# Fitting a minibinder to a CheW-like domain

An arginine stands at one edge of this site, offering its positive charge beside a glycine-rich turn and a stretch of nonpolar side chains. It belongs to our target, a CheW-like domain-containing protein from Methylobacterium tarhaniae, which faces a 65-residue helical minibinder. Every structure and binding outcome here is a computed prediction, and none comes from an assay.

The target: MGAPPPPRPPPRGAAGGGGASRSLLVCRAGAETVGLPLEGVAEVFRFRPCTPVPGAPAALVGLTGRGGILVSVVDLATALGTAPAPPAGADGQGPGHVVVLRRDGPRIGLRVERVLAVAEAAVETSAEGLGRRAVAGYARAAAQGVDEPGFAVIDLASLLAPLLAAGRPGPA

The starting binder: SSWLEQYAKEFAPVVIPPFKKDLEEEDDDDDEDDEELEERIYKQVLEQLQFLFPWFGKDFQLLNQ

A model of the two together, with the target as the first chain:
Amino acid sequence: MGAPPPPRPPPRGAAGGGGASRSLLVCRAGAETVGLPLEGVAEVFRFRPCTPVPGAPAALVGLTGRGGILVSVVDLATALGTAPAPPAGADGQGPGHVVVLRRDGPRIGLRVERVLAVAEAAVETSAEGLGRRAVAGYARAAAQGVDEPGFAVIDLASLLAPLLAAGRPGPA
Amino acid sequence: SSWLEQYAKEFAPVVIPPFKKDLEEEDDDDDEDDEELEERIYKQVLEQLQFLFPWFGKDFQLLNQ
Repeated sequence: MGAPPPPRPPPRGAAGGGGASRSLLVCRAGAETVGLPLEGVAEVFRFRPCTPVPGAPAALVGLTGRGGILVSVVDLATALGTAPAPPAGADGQGPGHVVVLRRDGPRIGLRVERVLAVAEAAVETSAEGLGRRAVAGYARAAAQGVDEPGFAVIDLASLLAPLLAAGRPGPA
Repeated sequence: SSWLEQYAKEFAPVVIPPFKKDLEEEDDDDDEDDEELEERIYKQVLEQLQFLFPWFGKDFQLLNQ
């Protein structure tokens, strides 16, 4: 018996059954690891102090400048309903990053505690996404720097839509 | 003319000093004079507030400018 053949490359995608593979920016948001669709990311920069907007919801950290353009910074953990980590007080600890979203119109950034990796992963969409409105599905990745094999994949449009509140159920 | 324009006029001066600091840290050449820069910041503040207004809804309006 000769040596066993090497494993074949995995079949093209989960044809007809599983989710398509997607490029994801894997981030830490509070205590949770999440994936952001990479096609929705324009750039990433180190978090810096923001100017608060009086009367704004807690998820809006404030406004900051980047490349001479104003960016509204949203704390991702707070927007997802996960409590943020206590404020970073120690020098030498990064206060996280801002992930600037690719969109038309005013610039929006998501503050995350950490950017871990870029990963390719199959995204499983399931009815359980209904329990977390901004979650498009779940993915598994063995990317370097990612210790959790499964994580939520964020639907960026759904994340922002309640903040932009059209069609809010008022009566009833 | 809108109340958002009035709010932006009152809020933009709060944004200007940290925005200038961000420009300096990015080593941008500060060729703009102060009036040009402040007008640009005002327009961007207004743009952001218009985007964020549905998010705040009645809480923004209850600030009673």

Each trial alters the current lead, initially the starting binder. Substituted residues are always the binder's, and the residues they touch are the target's. Substitutions arrive together, so explanations are inferences.

## The turn and the neighbouring strands

The binder's D22, in helix 1, forms a salt bridge with R48 and hydrogen bonds to T64 and G65. In helix 2, R40 and Q44 bond to the backbone of G68, and Q44 also to that of L70. Does the binder bind better with D22E, R40V and Q44R? No, it is predicted to bind far worse. No reliable pose emerges, but valine's side chain cannot hydrogen bond, and the longer replacements may overshoot their partners.

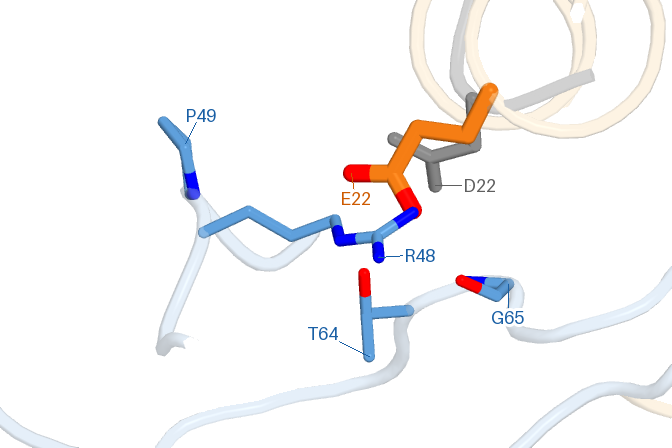
D22E overlaid on the earlier pose near R48, T64 and G65, with the old side chain gray, the new orange and target residues blue. Dashes in these pictures mark polar contacts in a single prediction; only those that persist from model to model count as bonds in the text.

Next, Q48 bonds to S72 and the backbone of L70 and R107, F51 lies against R103, P106, I108 and L164, and F60 touches V53. Do Q48E, F51Y and F60M favour binding or disfavour it? They strongly disfavour it in the prediction, leaving the pose uncertain. Glutamate lacks glutamine's hydrogen-bond donor, and tyrosine may push a hydroxyl into nonpolar surroundings.

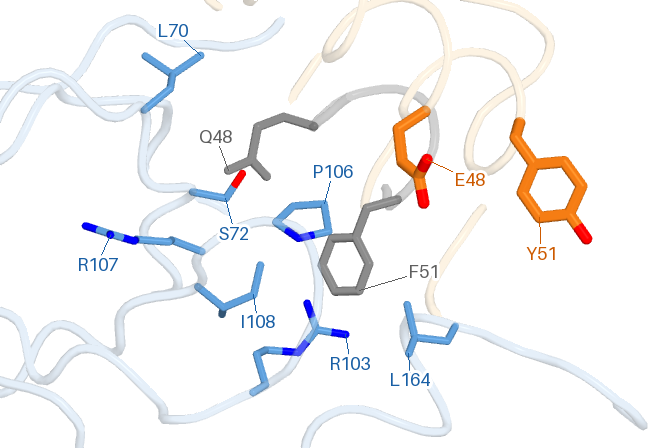
Q48E and F51Y overlaid on the earlier pose near target S72, P106 and I108.

L52 rests on the target's L60, while in helix 3, F60 meets V53 and L63 has no steady partner. After L52S, F60K and L63F, does the binder bind more or less avidly? Far less avidly, the model suggests. It finds no dependable pose, perhaps because serine and lysine replace nonpolar packing with groups that prefer water.

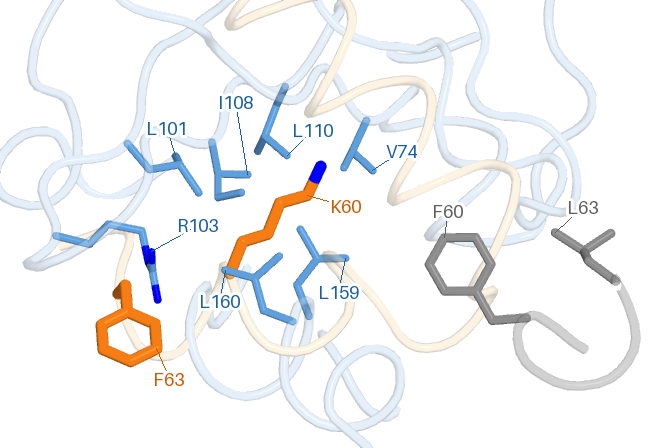
L63F and F60K overlaid on the earlier pose near target V74, R103 and I108.

E26 pairs with R48 and contacts R66 and G67, L49 grazes V53, and F51 covers the patch around I108. Is this a worse binder after E26I, L49H and F51V? Yes, far worse by prediction, with no convincing placement. Isoleucine cannot form the salt bridge, and valine may be too short for the patch.

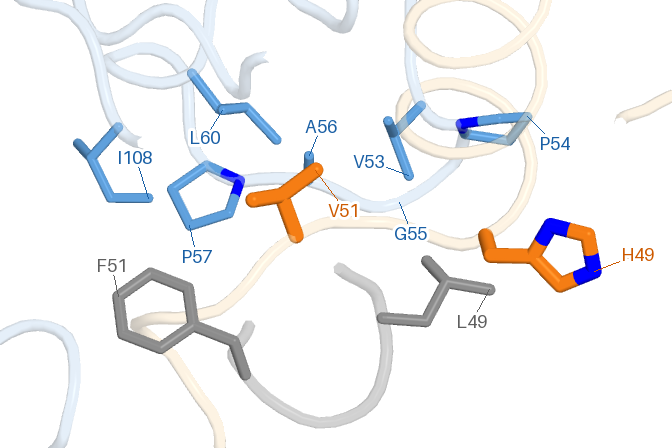
F51V and L49H overlaid on the earlier pose near target V53, L60 and I108.

P18 brushes T51, R40 bonds to G68, and F60 leans on V53. Would P18E, R40F and F60W compromise the hold? Yes, the predicted hold is much weaker. Without a trustworthy pose we can only suspect the loss of arginine's hydrogen bond or the bulk of the new rings.

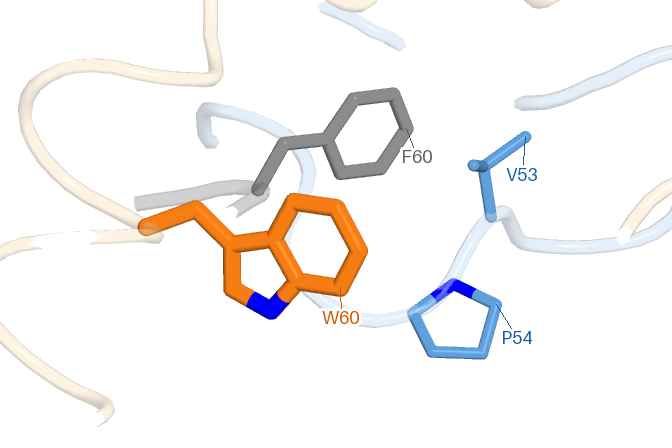
F60W overlaid on the earlier pose beside target V53 and P54.

Return to D22 and E26, both paired with R48, and F51 on its patch. Do D22Q, E26D and F51M leave binding unchanged? No, predicted binding goes up, and this becomes the current lead. Q22 gives up a salt bridge but keeps the bonds to T64 and G65 and adds one to the backbone of P49. D26 pairs with both R48 and R66, and flexible M51 retains P106, I108 and L164. The richer polar network may explain the gain, though no substitution earns the credit alone.

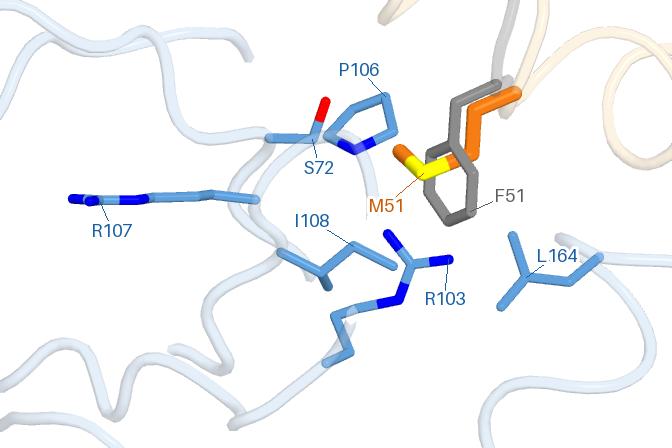
F51M beside target P106, I108 and L164.

## The proline-rich loop and the turn beside it

In helix 1, F11 spreads over the target's T51 through P54 and its L63. Neither D27, in a loop, nor Q61 has a steady partner. Does the binder bind better with F11L, D27G and Q61K? Yes, better in the prediction, and the current lead now carries these too. L11 touches only V53, while G27 and K61 stay unengaged. The binder's V15 shifts from L70 to T51, its E25 gains a salt bridge with R48, and its D28 meets G67. Perhaps the smaller leucine or flexible glycine lets neighbours settle.

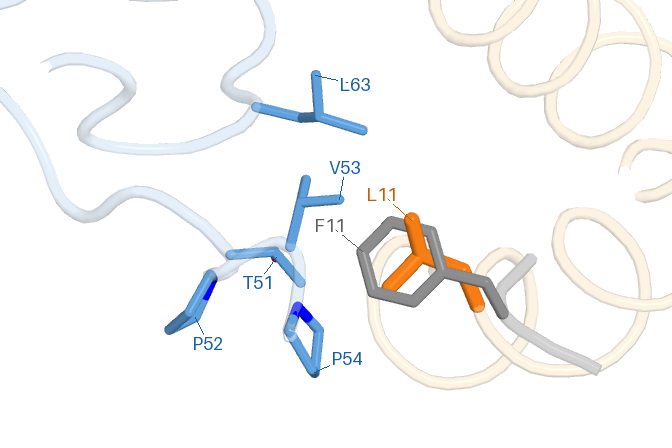
F11L beside target T51, V53 and P54.

Y7 bonds to the backbone of the target's P54. W55 covers P57, A59, L60, V74 and L163, and F56 covers V53, A56, P57 and L60. Do Y7D, W55L and F56Y favour binding? They are predicted to disfavour it. D7 disengages, L55 keeps only P57 and L163, and Y56 only V53 and A56, suggesting that this broad nonpolar surface is left underfilled.

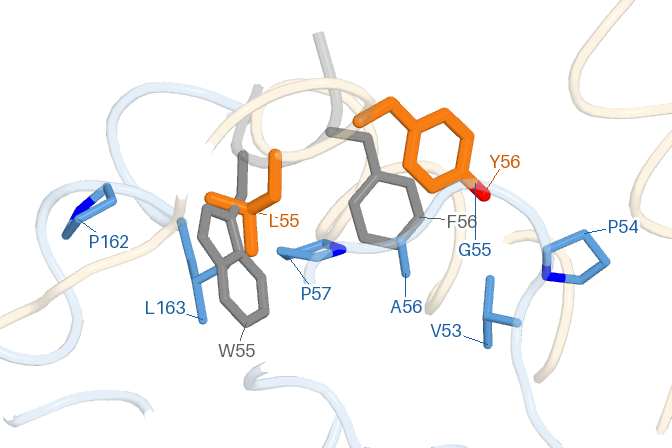
W55L and F56Y near target V53, P57 and L163.

V15 sits on T51, D28 touches G67 and bonds to G68, and R40 also bonds to G68. After V15A, D28S and R40S, is binding more or less avid? Less avid, in the model. A15 still meets T51, but both serines lose contact, probably being too short to reach the turn.

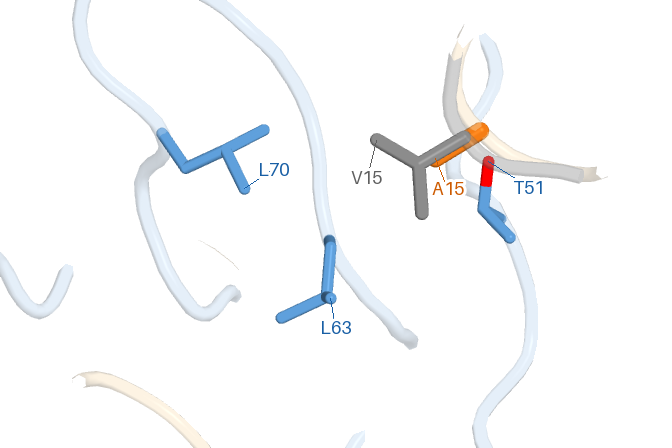
V15A near target T51, L63 and L70.

F19 lies across G65, G68, I69 and L70, E47 skims P106, and F60 now rests on G55. Is the binder worse after F19Y, E47I and F60M? Yes, it is expected to bind worse. Y19 bonds to G68 but leaves G65 and I69, I47 settles on P106, and M60 lets go. The binder's E25 and D28 also lose their partners, so the new contacts may come at the cost of a disturbed fit along the turn.

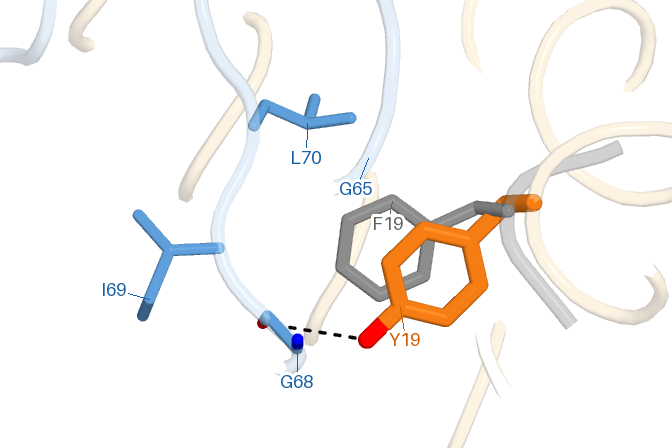
F19Y beside target G65, G68, I69 and L70.

Y7 holds the target's V53 and P54, Q22 bonds to P49, T64 and G65, and the binder's own P54 touches A165 and A166. Would Y7D, Q22N and P54R compromise the hold? Very likely, as predicted binding falls steeply. The pose is unresolved, but the shorter residues may miss their partners, and arginine seems ill suited to a pair of alanines.

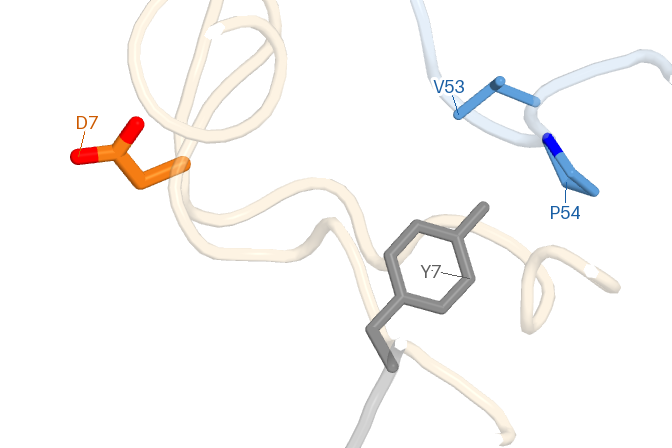
Y7D overlaid on the earlier pose beside target V53 and P54.

V15 touches T51, E47 is just within reach of P106, and the binder's L63 contacts G55. Do V15L, E47H and L63V leave binding unchanged? No, computed binding drops sharply. L15 adds the target's L63 and L70, H47 meets P106, and V63 disengages. Meanwhile the binder's L11, F19 and Q22 lose their contacts with V53, I69 and P49 respectively. Leucine may nudge helix 1 out of place, though the contacts hardly explain so large a fall.

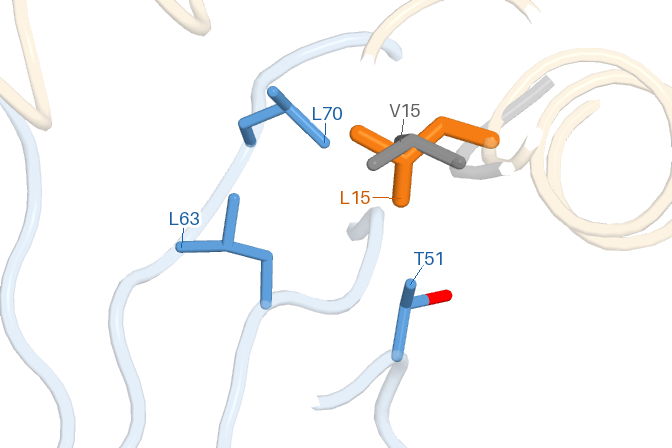
V15L beside target T51, L63 and L70.

## The arginines and the patch around I108

F19 covers the turn, Q22 lies against R48 while bonding to P49, T64 and G65, and the binder's P54 meets A165 and A166. Does it bind better with F19I, Q22K and P54R? No, the prediction is far worse. I19 moves off the turn to the target's L63 and L70, and R54 only grazes the region around L163. K22 brings positive charge close to R48, a likely repulsion, and the binder's D26 loses its salt bridge with R66.

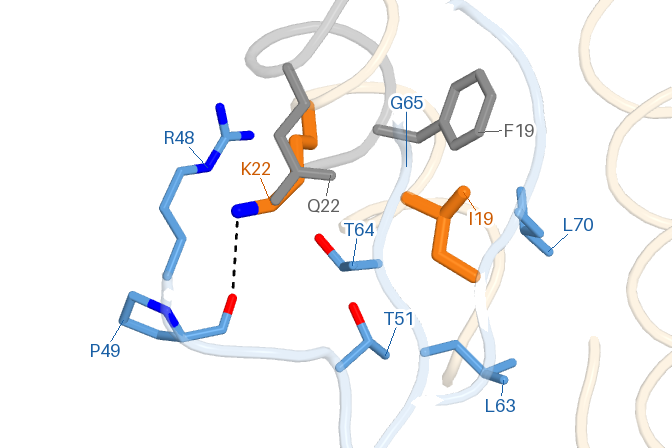
Q22K and F19I near target R48, G65 and L70.

Beside that same Q22, D26 pairs with R48 and R66, and D28 holds G67 and G68. Do Q22N, D26L and D28N favour binding or disfavour it? They heavily disfavour it, by computation. N22 keeps only its bond to G65, L26 merely touches G67, and N28 disengages. The polar network apparently depends on both reach and charge.

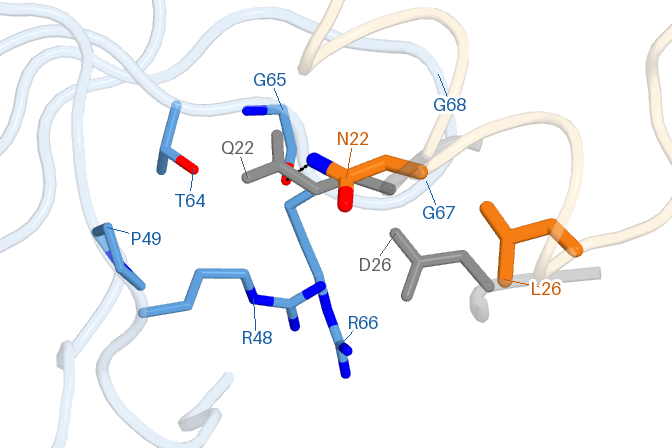
Q22N and D26L near target R48, G65, R66 and G67.

D26 bridges the arginines, M51 sits on P106, I108 and L164, and F56 spans V53, A56, P57 and L60. After D26E, M51L and F56Y, does the binder bind more or less avidly? Less avidly, the model suggests. E26 keeps the salt bridges and L51 the same partners, but Y56 again leaves P57 and L60, perhaps because its hydroxyl fits poorly there. The binder's E25 also loses R48, and its W55 loses V74.

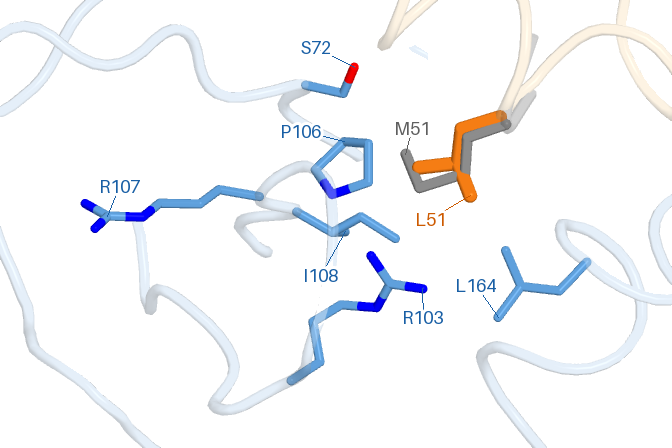
M51L beside target P106, I108 and L164.

F19 covers the turn, Q48 bonds to L70, S72 and R107, and L52 touches L60 and L163. Is this a worse binder after F19Y, Q48N and L52A? Yes, it is predicted to be much worse. Y19 bonds to G68 but leaves I69 and L70. N48 holds S72 but loses the bonds to L70 and R107, and A52 scarcely reaches L163. Shortening both probably loosens the middle of helix 2.

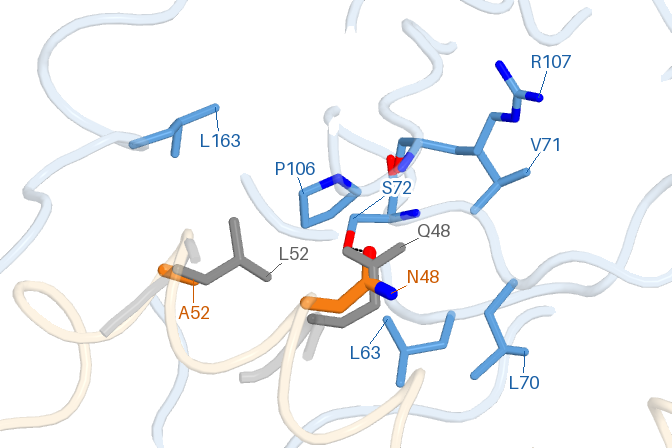
Q48N and L52A near target L70, S72, R107 and L163.

D26 pairs with R48 and R66, E47 brushes P106, and F60 rests on G55. Would D26Y, E47Q and F60S compromise the hold? Yes, a weaker hold is predicted. Y26 hydrogen bonds to R66 but forms no salt bridge, Q47 and S60 make only glancing contact, and the binder's Q22 loses R48 and P49. The missing negative charge is a plausible cause.

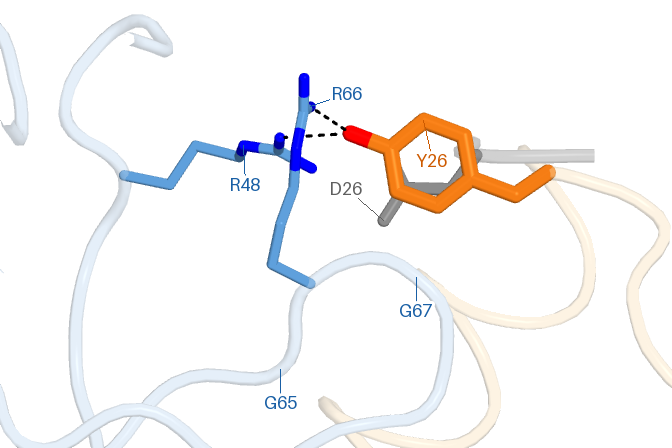
D26Y beside target R48, R66 and G67.

## The whole interface

The best design overall carries F11L, D22Q, E26D, D27G, F51M and Q61K. It is predicted to bind far better than the start, with a confidently modelled interface.

Its sequence: SSWLEQYAKELAPVVIPPFKKQLEEDGDDDDEDDEELEERIYKQVLEQLQMLFPWFGKDFKLLNQ

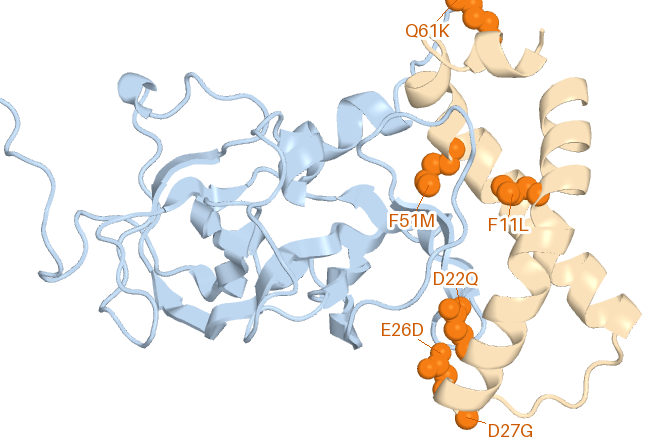
The final complex, with the target pale blue, the binder pale orange and side chains that differ from the start as orange spheres.

What does this target want? At its R48 and R66, the predictions favor acidic partners, the binder's E25 and D26, beside a neutral Q22 long enough to reach P49, T64 and G65. Along the target's turn and strands, they favor the binder's F19 for packing and its D28, R40, Q44 and Q48 for backbone hydrogen bonds.

On the nonpolar surface, they favor large rings at binder positions 7, 55, 56 and 60, leucine at 11 and 52, valine at 15, proline at 54 and methionine at 51. Since every preference comes from grouped substitutions, each is tentative. The predictions argue against positive charge facing R48, shortened hydrogen-bonding side chains, hydroxyls on the rings at 19 and 56, and small or charged replacements for the nonpolar contacts.